The target is a tail assembly chaperone from Alphaproteobacteria.

Target sequence: MSSTKRIVLPPTHDVETVPFADGEEAWFWFSRCQLMRMDGARFVAGMVETPRPCDPDDVYRAVMDIYRQRLIGNPHLQVLGSYGEKLTPPDEYMREEQKDASLWRDALGRLAVALQKKGIVCKEEKRDE

Starting nanobody, numbered sequentially along the chain: QVQLVESGGGLVQAGGSLRLSCAASGRLFSNRTMAWFRQAPGKEREFVAAVTPIGNTNYADSVKGRFTISRDNAKNTVFLQMNSLKPEDTAVYYCAAAYSLSDRVGPEDVDYWGQGTQVTVSS

This is the structural model for those sequences.
């Protein structure tokens, strides 16, 4: 869609970026970036990261923004943190994780809306505004 | 095998300074708010300071302006710089890893506790 010049990539300017497909992809990206900051040796070898239209911390700030607006609560933050560290979503087919899966979907749905407004997540094609 | 180990406690005169360290091992706390709590004899454990995964901080009113929390993600380590110490700061200080991402952390939000380090401030 966005047609920009593609040159031998300079470190910063004119790099074409790719928005995330949804809030879950964005949140796992933030979570991976956090792990790389702490133990980059496990995550650096052989990985090529897609350039994104934001800093990883912007994703965290968007979560905290919707928390301050009371759109999500402490249980949502707990689930986002826990499963983000695991880099795996809760399994809705496991009895023990069904509540977590509901909180996860709710939180990430609200995160997606917030990030769509900022161009960080792709807008839903059929969503009416 | 997951451990939080505090160090840097000791005896200090009022008005002095101490720096506490908390080394985490056994896992990385990449998406957790880290915090310090303290407990004086006969009292309940109370919140002192927290630092979020991206470095935002929160402090108890009793320590604002005197204490500074920080984290070094590369070393999986949390620090508490304590300046202008008062006898009222005498307590066992505990490092904590919270479930939550929030800078507002109570004891009920804590998943892992350290063993504690004694800080004694003499008058």
């Amino acid at each position: 869609m966005s047609s920009t010049k593609r040159i031998v990539l300079p470190p910063t300017h004119d790099v074409e970026t790719v928005p995330f497909a949804d809030g879950e992809e964005a949140w796992f990206w933030f979570s991976r970036c956090q792990l790389m900051r702490m133990d980059g040796a496990r995550f650096v070898a052989g990985m090529v990261e897609t350039p994104r239209p934001c800093d990883p911390d912007d994703v965290y700030r968007a979560v905290m923004d919707i928390y301050r607006q009371r759109l999500i609560g402490n249980p949502h933050l707990q689930v986002l943190g826990s499963y983000g560290e695991k880099l795996t979503p809760p399994d809705e087919y496991m009895r023990e994780e069904q509540k977590d899966a509901s909180l996860w979907r709710d939180a990430l749905g609200r995160l997606a809306v917030a990030l769509q407004k900022k161009g960080i997540v792709c807008k839903e094609e059929k969503r009416d505004e | 095998q997951v451990q939080l180990v505090e160090s840097g406690g000791g005896l200090v005169q009022a008005g002095g300074s101490l720096r506490l360290s908390c080394a985490a091992s056994g896992r990385l706390f990449s998406n957790r708010t880290m915090a310090w709590f303290r407990q004086a004899p006969g009292k309940e454990r109370e919140f002192v300071a927290a630092v979020t995964p991206i470095g935002n901080t929160n402090y108890a009113d009793s320590v604002k302006g005197r204490f500074t929390i920080s984290r070094d993600n590369a070393k999986n380590t949390v620090f508490l710089q304590m300046n202008s110490l008062k006898p009222e700061d005498t307590a066992v200080y505990y490092c904590a890893a919270a479930y939550s991402l929030s800078d507002r952390v109570g004891p009920e939000d804590v998943d892992y506790w350290g063993q504690g380090t004694q800080v004694t401030v003499s008058s």

All structures and effects described here were computed, not measured in the laboratory.

## Design 1: position 52

Glutamate in place of Thr52, in CDR2, was computed to be favorable. Threonine had only grazed the target's Tyr60, whereas the longer glutamate lay against it and formed a hydrogen bond. Elsewhere, the binder's Tyr99 gained a hydrogen bond to the target's Glu85, while the binder's Arg27 lost its salt bridge there. This design became the parent.

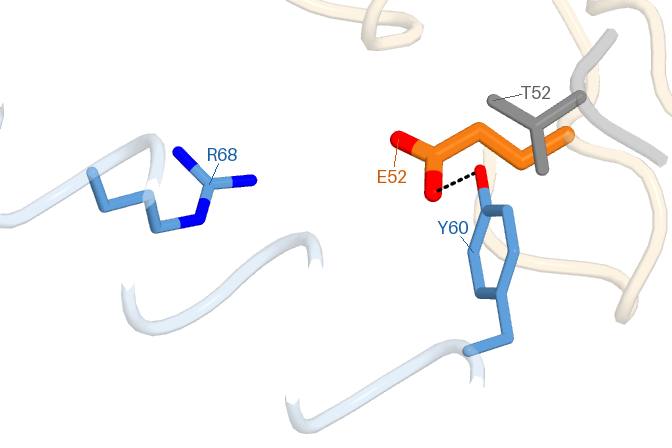
Glutamate in place of Thr52 near the target's Tyr60 and Arg68, with the old side chain gray, the new one orange and target residues blue. The close-ups each come from a single predicted structure, whose polar contacts are dashed; some don't hold up in repeat predictions, and the text doesn't count them.

## Design 2: positions 52 and 54

With valine in place of Glu52 and threonine in place of Ile54, predicted binding was far weaker, and the complex could not be modelled reliably. Valine cannot reproduce glutamate's hydrogen bond, and threonine offers less nonpolar surface than the isoleucine that had rested against the target's Phe30, Asp57, Tyr60 and Arg61. Either loss may have been responsible.

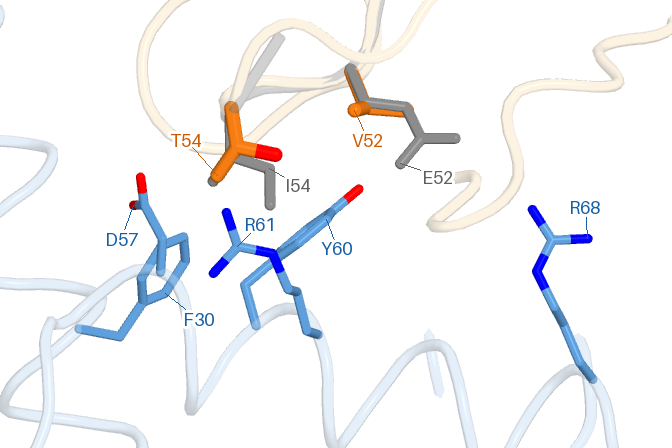
Valine in place of Glu52 and threonine in place of Ile54, laid onto the parent's pose, with the target's Phe30, Asp57, Tyr60 and Arg61.

## Design 3: position 100

Threonine in place of Ser100, in CDR3, left predicted binding essentially unchanged. Serine had brushed the target's Tyr60 and Leu77, and threonine stayed just as loosely near Tyr67, Asn74 and Leu77. The parent was retained.

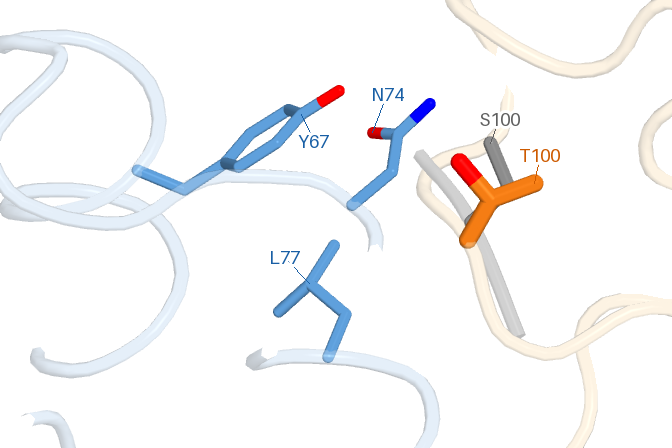
Threonine in place of Ser100, with the target's Tyr67, Asn74 and Leu77.

## Design 4: position 52

Asparagine in place of Glu52 was strongly disfavored by the calculation. No dependable binding arrangement emerged, so there were no new contacts to interpret. Asparagine can form hydrogen bonds but is shorter and uncharged, suggesting that polarity alone was not enough beside the target's Tyr60.

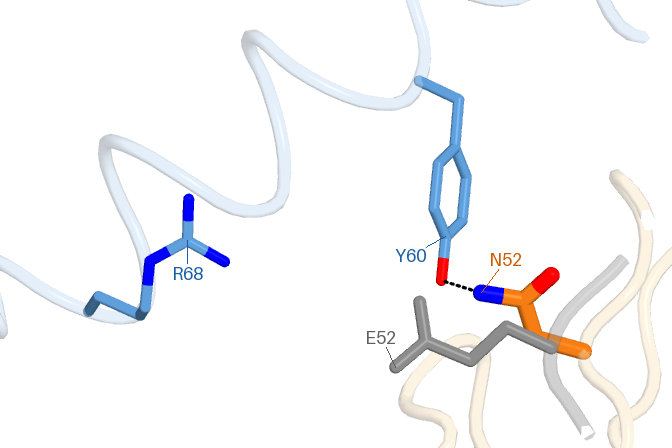
Asparagine in place of Glu52, with the target's Tyr60 and Arg68.

## Design 5: position 99

The design with threonine in place of Tyr99, in CDR3, was predicted to bind much more weakly. Tyrosine had covered the target's Gln78, Gly81 and Ser82 and hydrogen-bonded to Glu85; threonine scarcely reached Gln78. Glycine leaves a helix surface open, and a broad ring probably covered that patch as a small side chain could not.

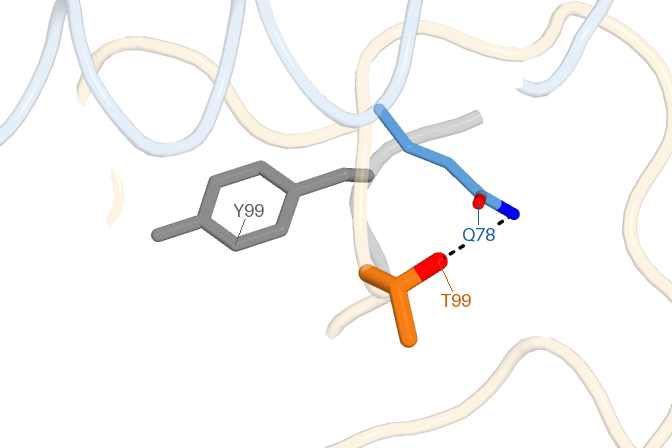
Threonine in place of Tyr99 near the target's Gln78, with the old binder laid onto the new pose.

## Design 6: positions 101 and 111

Phenylalanine in place of Leu101, together with asparagine in place of Asp111, was favored by the calculation. In CDR3, leucine had touched the target's Met64, Tyr67 and Arg68, whereas the ring sat in a largely nonpolar patch of Tyr60, Val63, Met64, Tyr67 and Leu77. Asn111 hydrogen-bonded to the target's Gln78, where aspartate had made no lasting contact. Either could have helped, and both passed into the new parent.

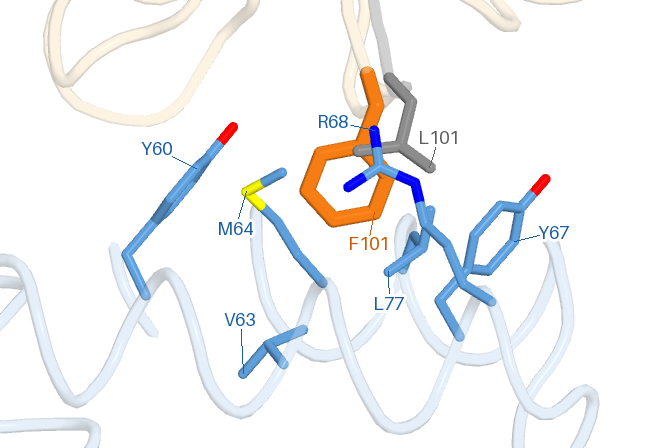
Phenylalanine in place of Leu101, with the target's Tyr60, Val63, Met64, Tyr67, Arg68 and Leu77.

## Design 7: positions 30 and 52

Isoleucine in place of Ser30, in CDR1, and aspartate in place of Glu52 were together computed to be neutral. Isoleucine kept the backbone hydrogen bond to the target's Gln34 and traded contact with Leu35 for Ser31, Met38 and Glu85. Aspartate leaned on the target's Tyr60, as glutamate did in the parent. Set beside the asparagine result, this hinted that negative charge mattered more than length at position 52, although the second substitution clouded the comparison. Neither was kept.

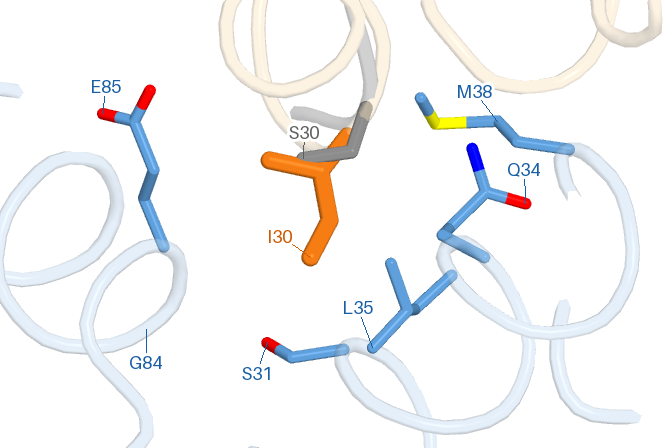
Isoleucine in place of Ser30, with the target's Ser31, Gln34, Leu35, Met38 and Glu85.

## Design 8: positions 53 and 101

Predicted binding was far weaker with tryptophan in place of Pro53 and methionine in place of Phe101. The calculation found no trustworthy placement for the binder. Both original residues had touched the target's Tyr60. A bulky tryptophan may have disturbed CDR2, or flexible methionine may have filled the ring's site poorly; the effects could not be separated.

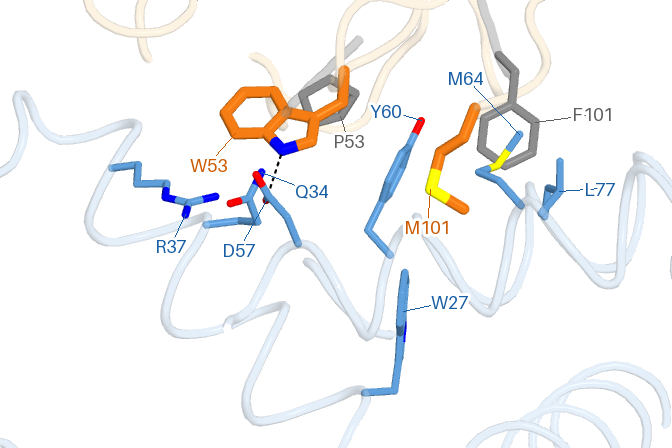
Tryptophan in place of Pro53 and methionine in place of Phe101, with target residues including Gln34, Tyr60, Met64 and Leu77.

## Design 9: position 32

Leucine in place of Arg32, in CDR1, was computed to be unfavorable. Arginine had formed a salt bridge with the target's Glu85, which leucine hardly touched. Losing that charge pair was the likely cost, despite a new hydrogen bond from the binder's Asp109 to the target's Asn74.

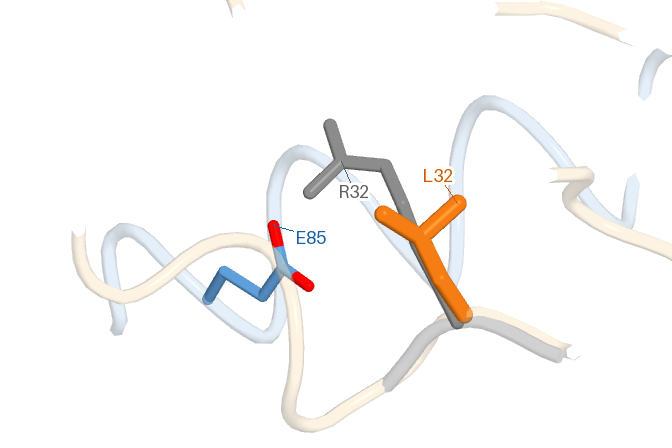
Leucine in place of Arg32, with the target's Glu85.

## Design 10: positions 99 and 104

Combining phenylalanine in place of Tyr99 with aspartate in place of Arg104 made no appreciable difference to predicted binding. Phenylalanine still covered the target's Gln78 and Gly81 but could not hydrogen-bond to Glu85. In CDR3, Arg104 had touched the target's Tyr67 near the like-charged Arg68, whereas aspartate formed a salt bridge with Arg70. The binder's Phe101 also lost contact with the target's Tyr60 and Val63. Gains and losses may have cancelled, and the parent stayed.

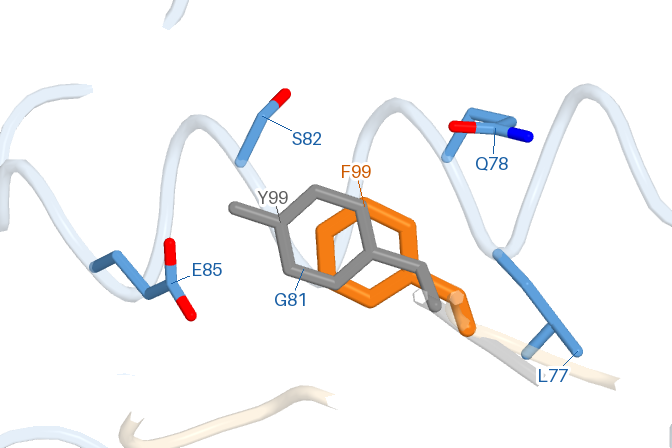
Phenylalanine in place of Tyr99, with the target's Leu77, Gln78, Gly81, Ser82 and Glu85.

## Design 11: position 31

With leucine in place of Asn31, in CDR1, the binder was predicted to bind more tightly. Asparagine had hydrogen-bonded to the target's Ser31. Leucine instead nestled among Phe30, Ser31, Gln34, Gly81, Gly84 and Glu85. The glycines probably left room for a nonpolar side chain whose burial outweighed the lost bond. This design became the parent.

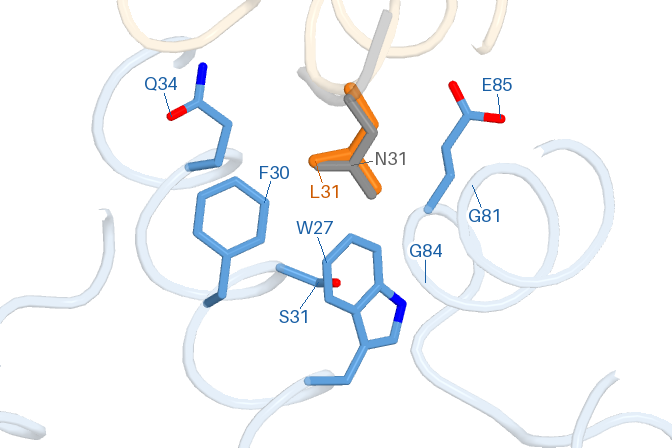
Leucine in place of Asn31, with the target's Phe30, Ser31, Gln34, Gly81, Gly84 and Glu85.

## Design 12: position 101

Restoring leucine in place of Phe101 was disfavored by the calculation. Leucine returned to the target's Met64, Tyr67 and Arg68, giving up Tyr60, Val63 and Leu77, and the binder's Tyr99 lost a backbone hydrogen bond to the target's Gln78. Because Asn111 remained, this comparison showed that phenylalanine itself contributed, probably by fitting the nonpolar patch better.

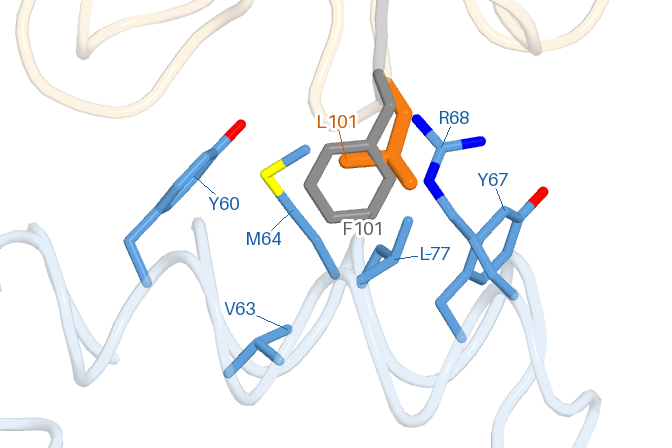
Leucine in place of Phe101, with the target's Tyr60, Val63, Met64, Tyr67, Arg68 and Leu77.

## Design 13: positions 30 and 109

Arginine in place of Ser30, paired with proline in place of Asp109, was computed to be highly unfavorable. Arginine kept serine's contacts and added a hydrogen bond to the backbone of the target's Met38. Proline, in CDR3, lost the hydrogen bond to the target's Asn74, and the binder's Leu31, Asn73 and Tyr99 each lost a contact. Proline may have distorted the loop, but neither substitution was tested alone.

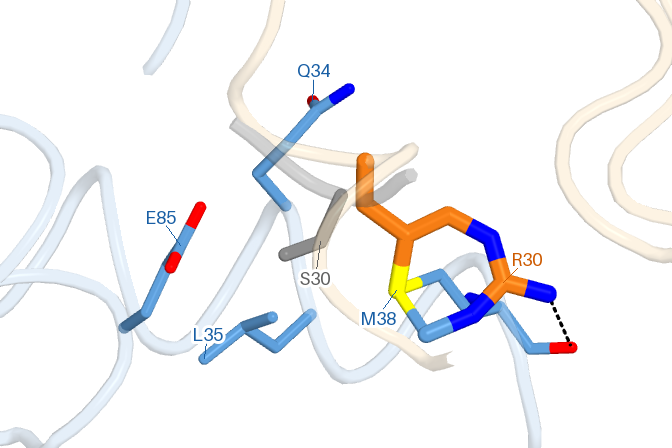
Arginine in place of Ser30, with the target's Gln34, Leu35, Met38 and Glu85.

## Design 14: position 109

Predicted binding was about the same with glycine in place of Asp109. The hydrogen bond to the target's Asn74 disappeared, as did the backbone bond from the binder's Tyr99 to the target's Gln78. Those bonds evidently counted for little, so their loss was unlikely to explain design 13. The parent was kept.

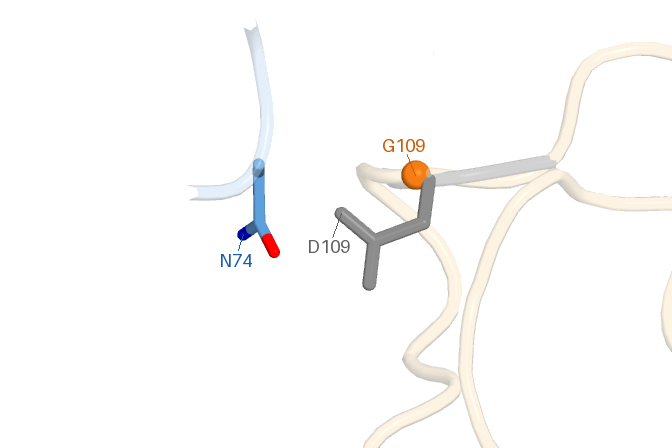
Glycine in place of Asp109, with the target's Asn74.

## Design 15: position 28

Tyrosine in place of Leu28, in CDR1, was neither favored nor disfavored by the calculation. Leucine had only skimmed the target's Glu85, while tyrosine lay along Leu35, Met38 and Asp39 and hydrogen-bonded to Asp39. The contacts did not explain why this brought no gain, and it was not carried forward.

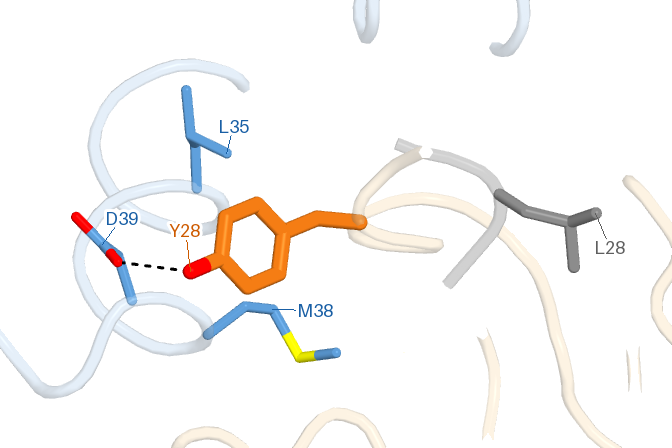
Tyrosine in place of Leu28 near the target's Leu35, Met38 and Asp39, with the old binder laid onto the new pose.

## Design 16: position 101

Tryptophan in place of Phe101 gave weaker predicted binding. It touched the same target residues, Tyr60, Val63, Met64, Tyr67 and Leu77, so the contacts alone did not account for the loss. The larger ring may have fitted less comfortably.

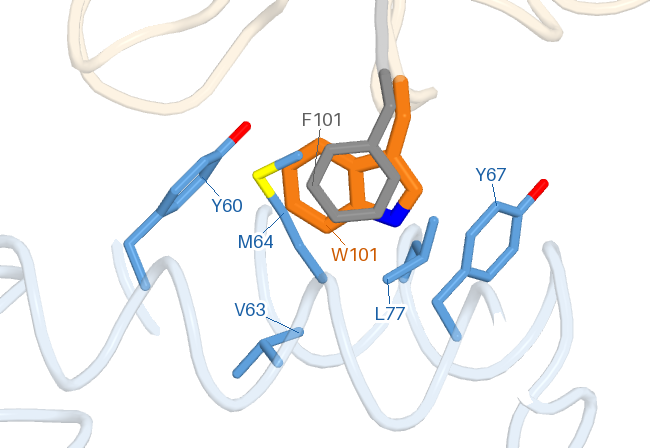
Tryptophan in place of Phe101, with the target's Tyr60, Val63, Met64, Tyr67 and Leu77.

## What the predictions favored

Design 11 was the best overall, carrying Leu31, Glu52, Phe101 and Asn111. It was predicted to bind far more tightly than the starting nanobody, with a confidently modelled interface.

Final sequence: QVQLVESGGGLVQAGGSLRLSCAASGRLFSLRTMAWFRQAPGKEREFVAAVEPIGNTNYADSVKGRFTISRDNAKNTVFLQMNSLKPEDTAVYYCAAAYSFSDRVGPEDVNYWGQGTQVTVSS

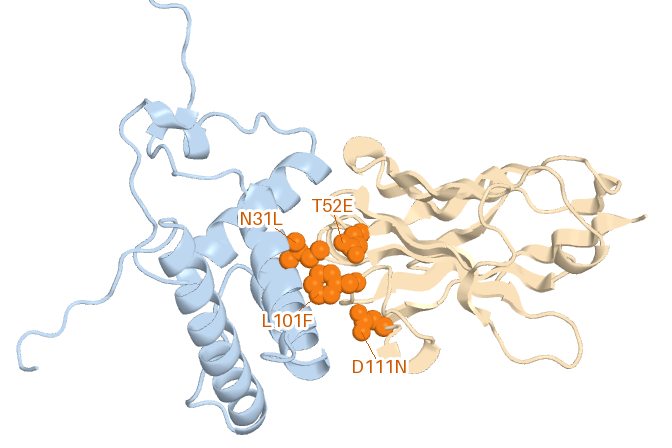
The final complex, with the target pale blue, the binder pale orange and side chains that differ from the start as orange spheres.

The predictions favored nonpolar side chains matched in size to the target's helical surface: leucine at binder position 31 beside Phe30, Gly81 and Gly84, phenylalanine at 101 among Tyr60, Val63, Met64, Tyr67 and Leu77, and an aromatic ring at 99 over Gln78 and Gly81. They also favored arginine at 32 opposite the target's Glu85 and an acidic residue at 52 beside its Tyr60. The binder's Pro53, Ile54 and Asn111 made contacts in the final model, but their individual worth was not isolated.

Substitutions to avoid, by the calculation, were leucine at 32, asparagine at 52, threonine at 99, and leucine or tryptophan at 101, along with the pairs in designs 2, 8 and 13. Positions 28 and 100 tolerated the changes tried, and 109 tolerated glycine, but extra contacts alone did not ensure stronger predicted binding.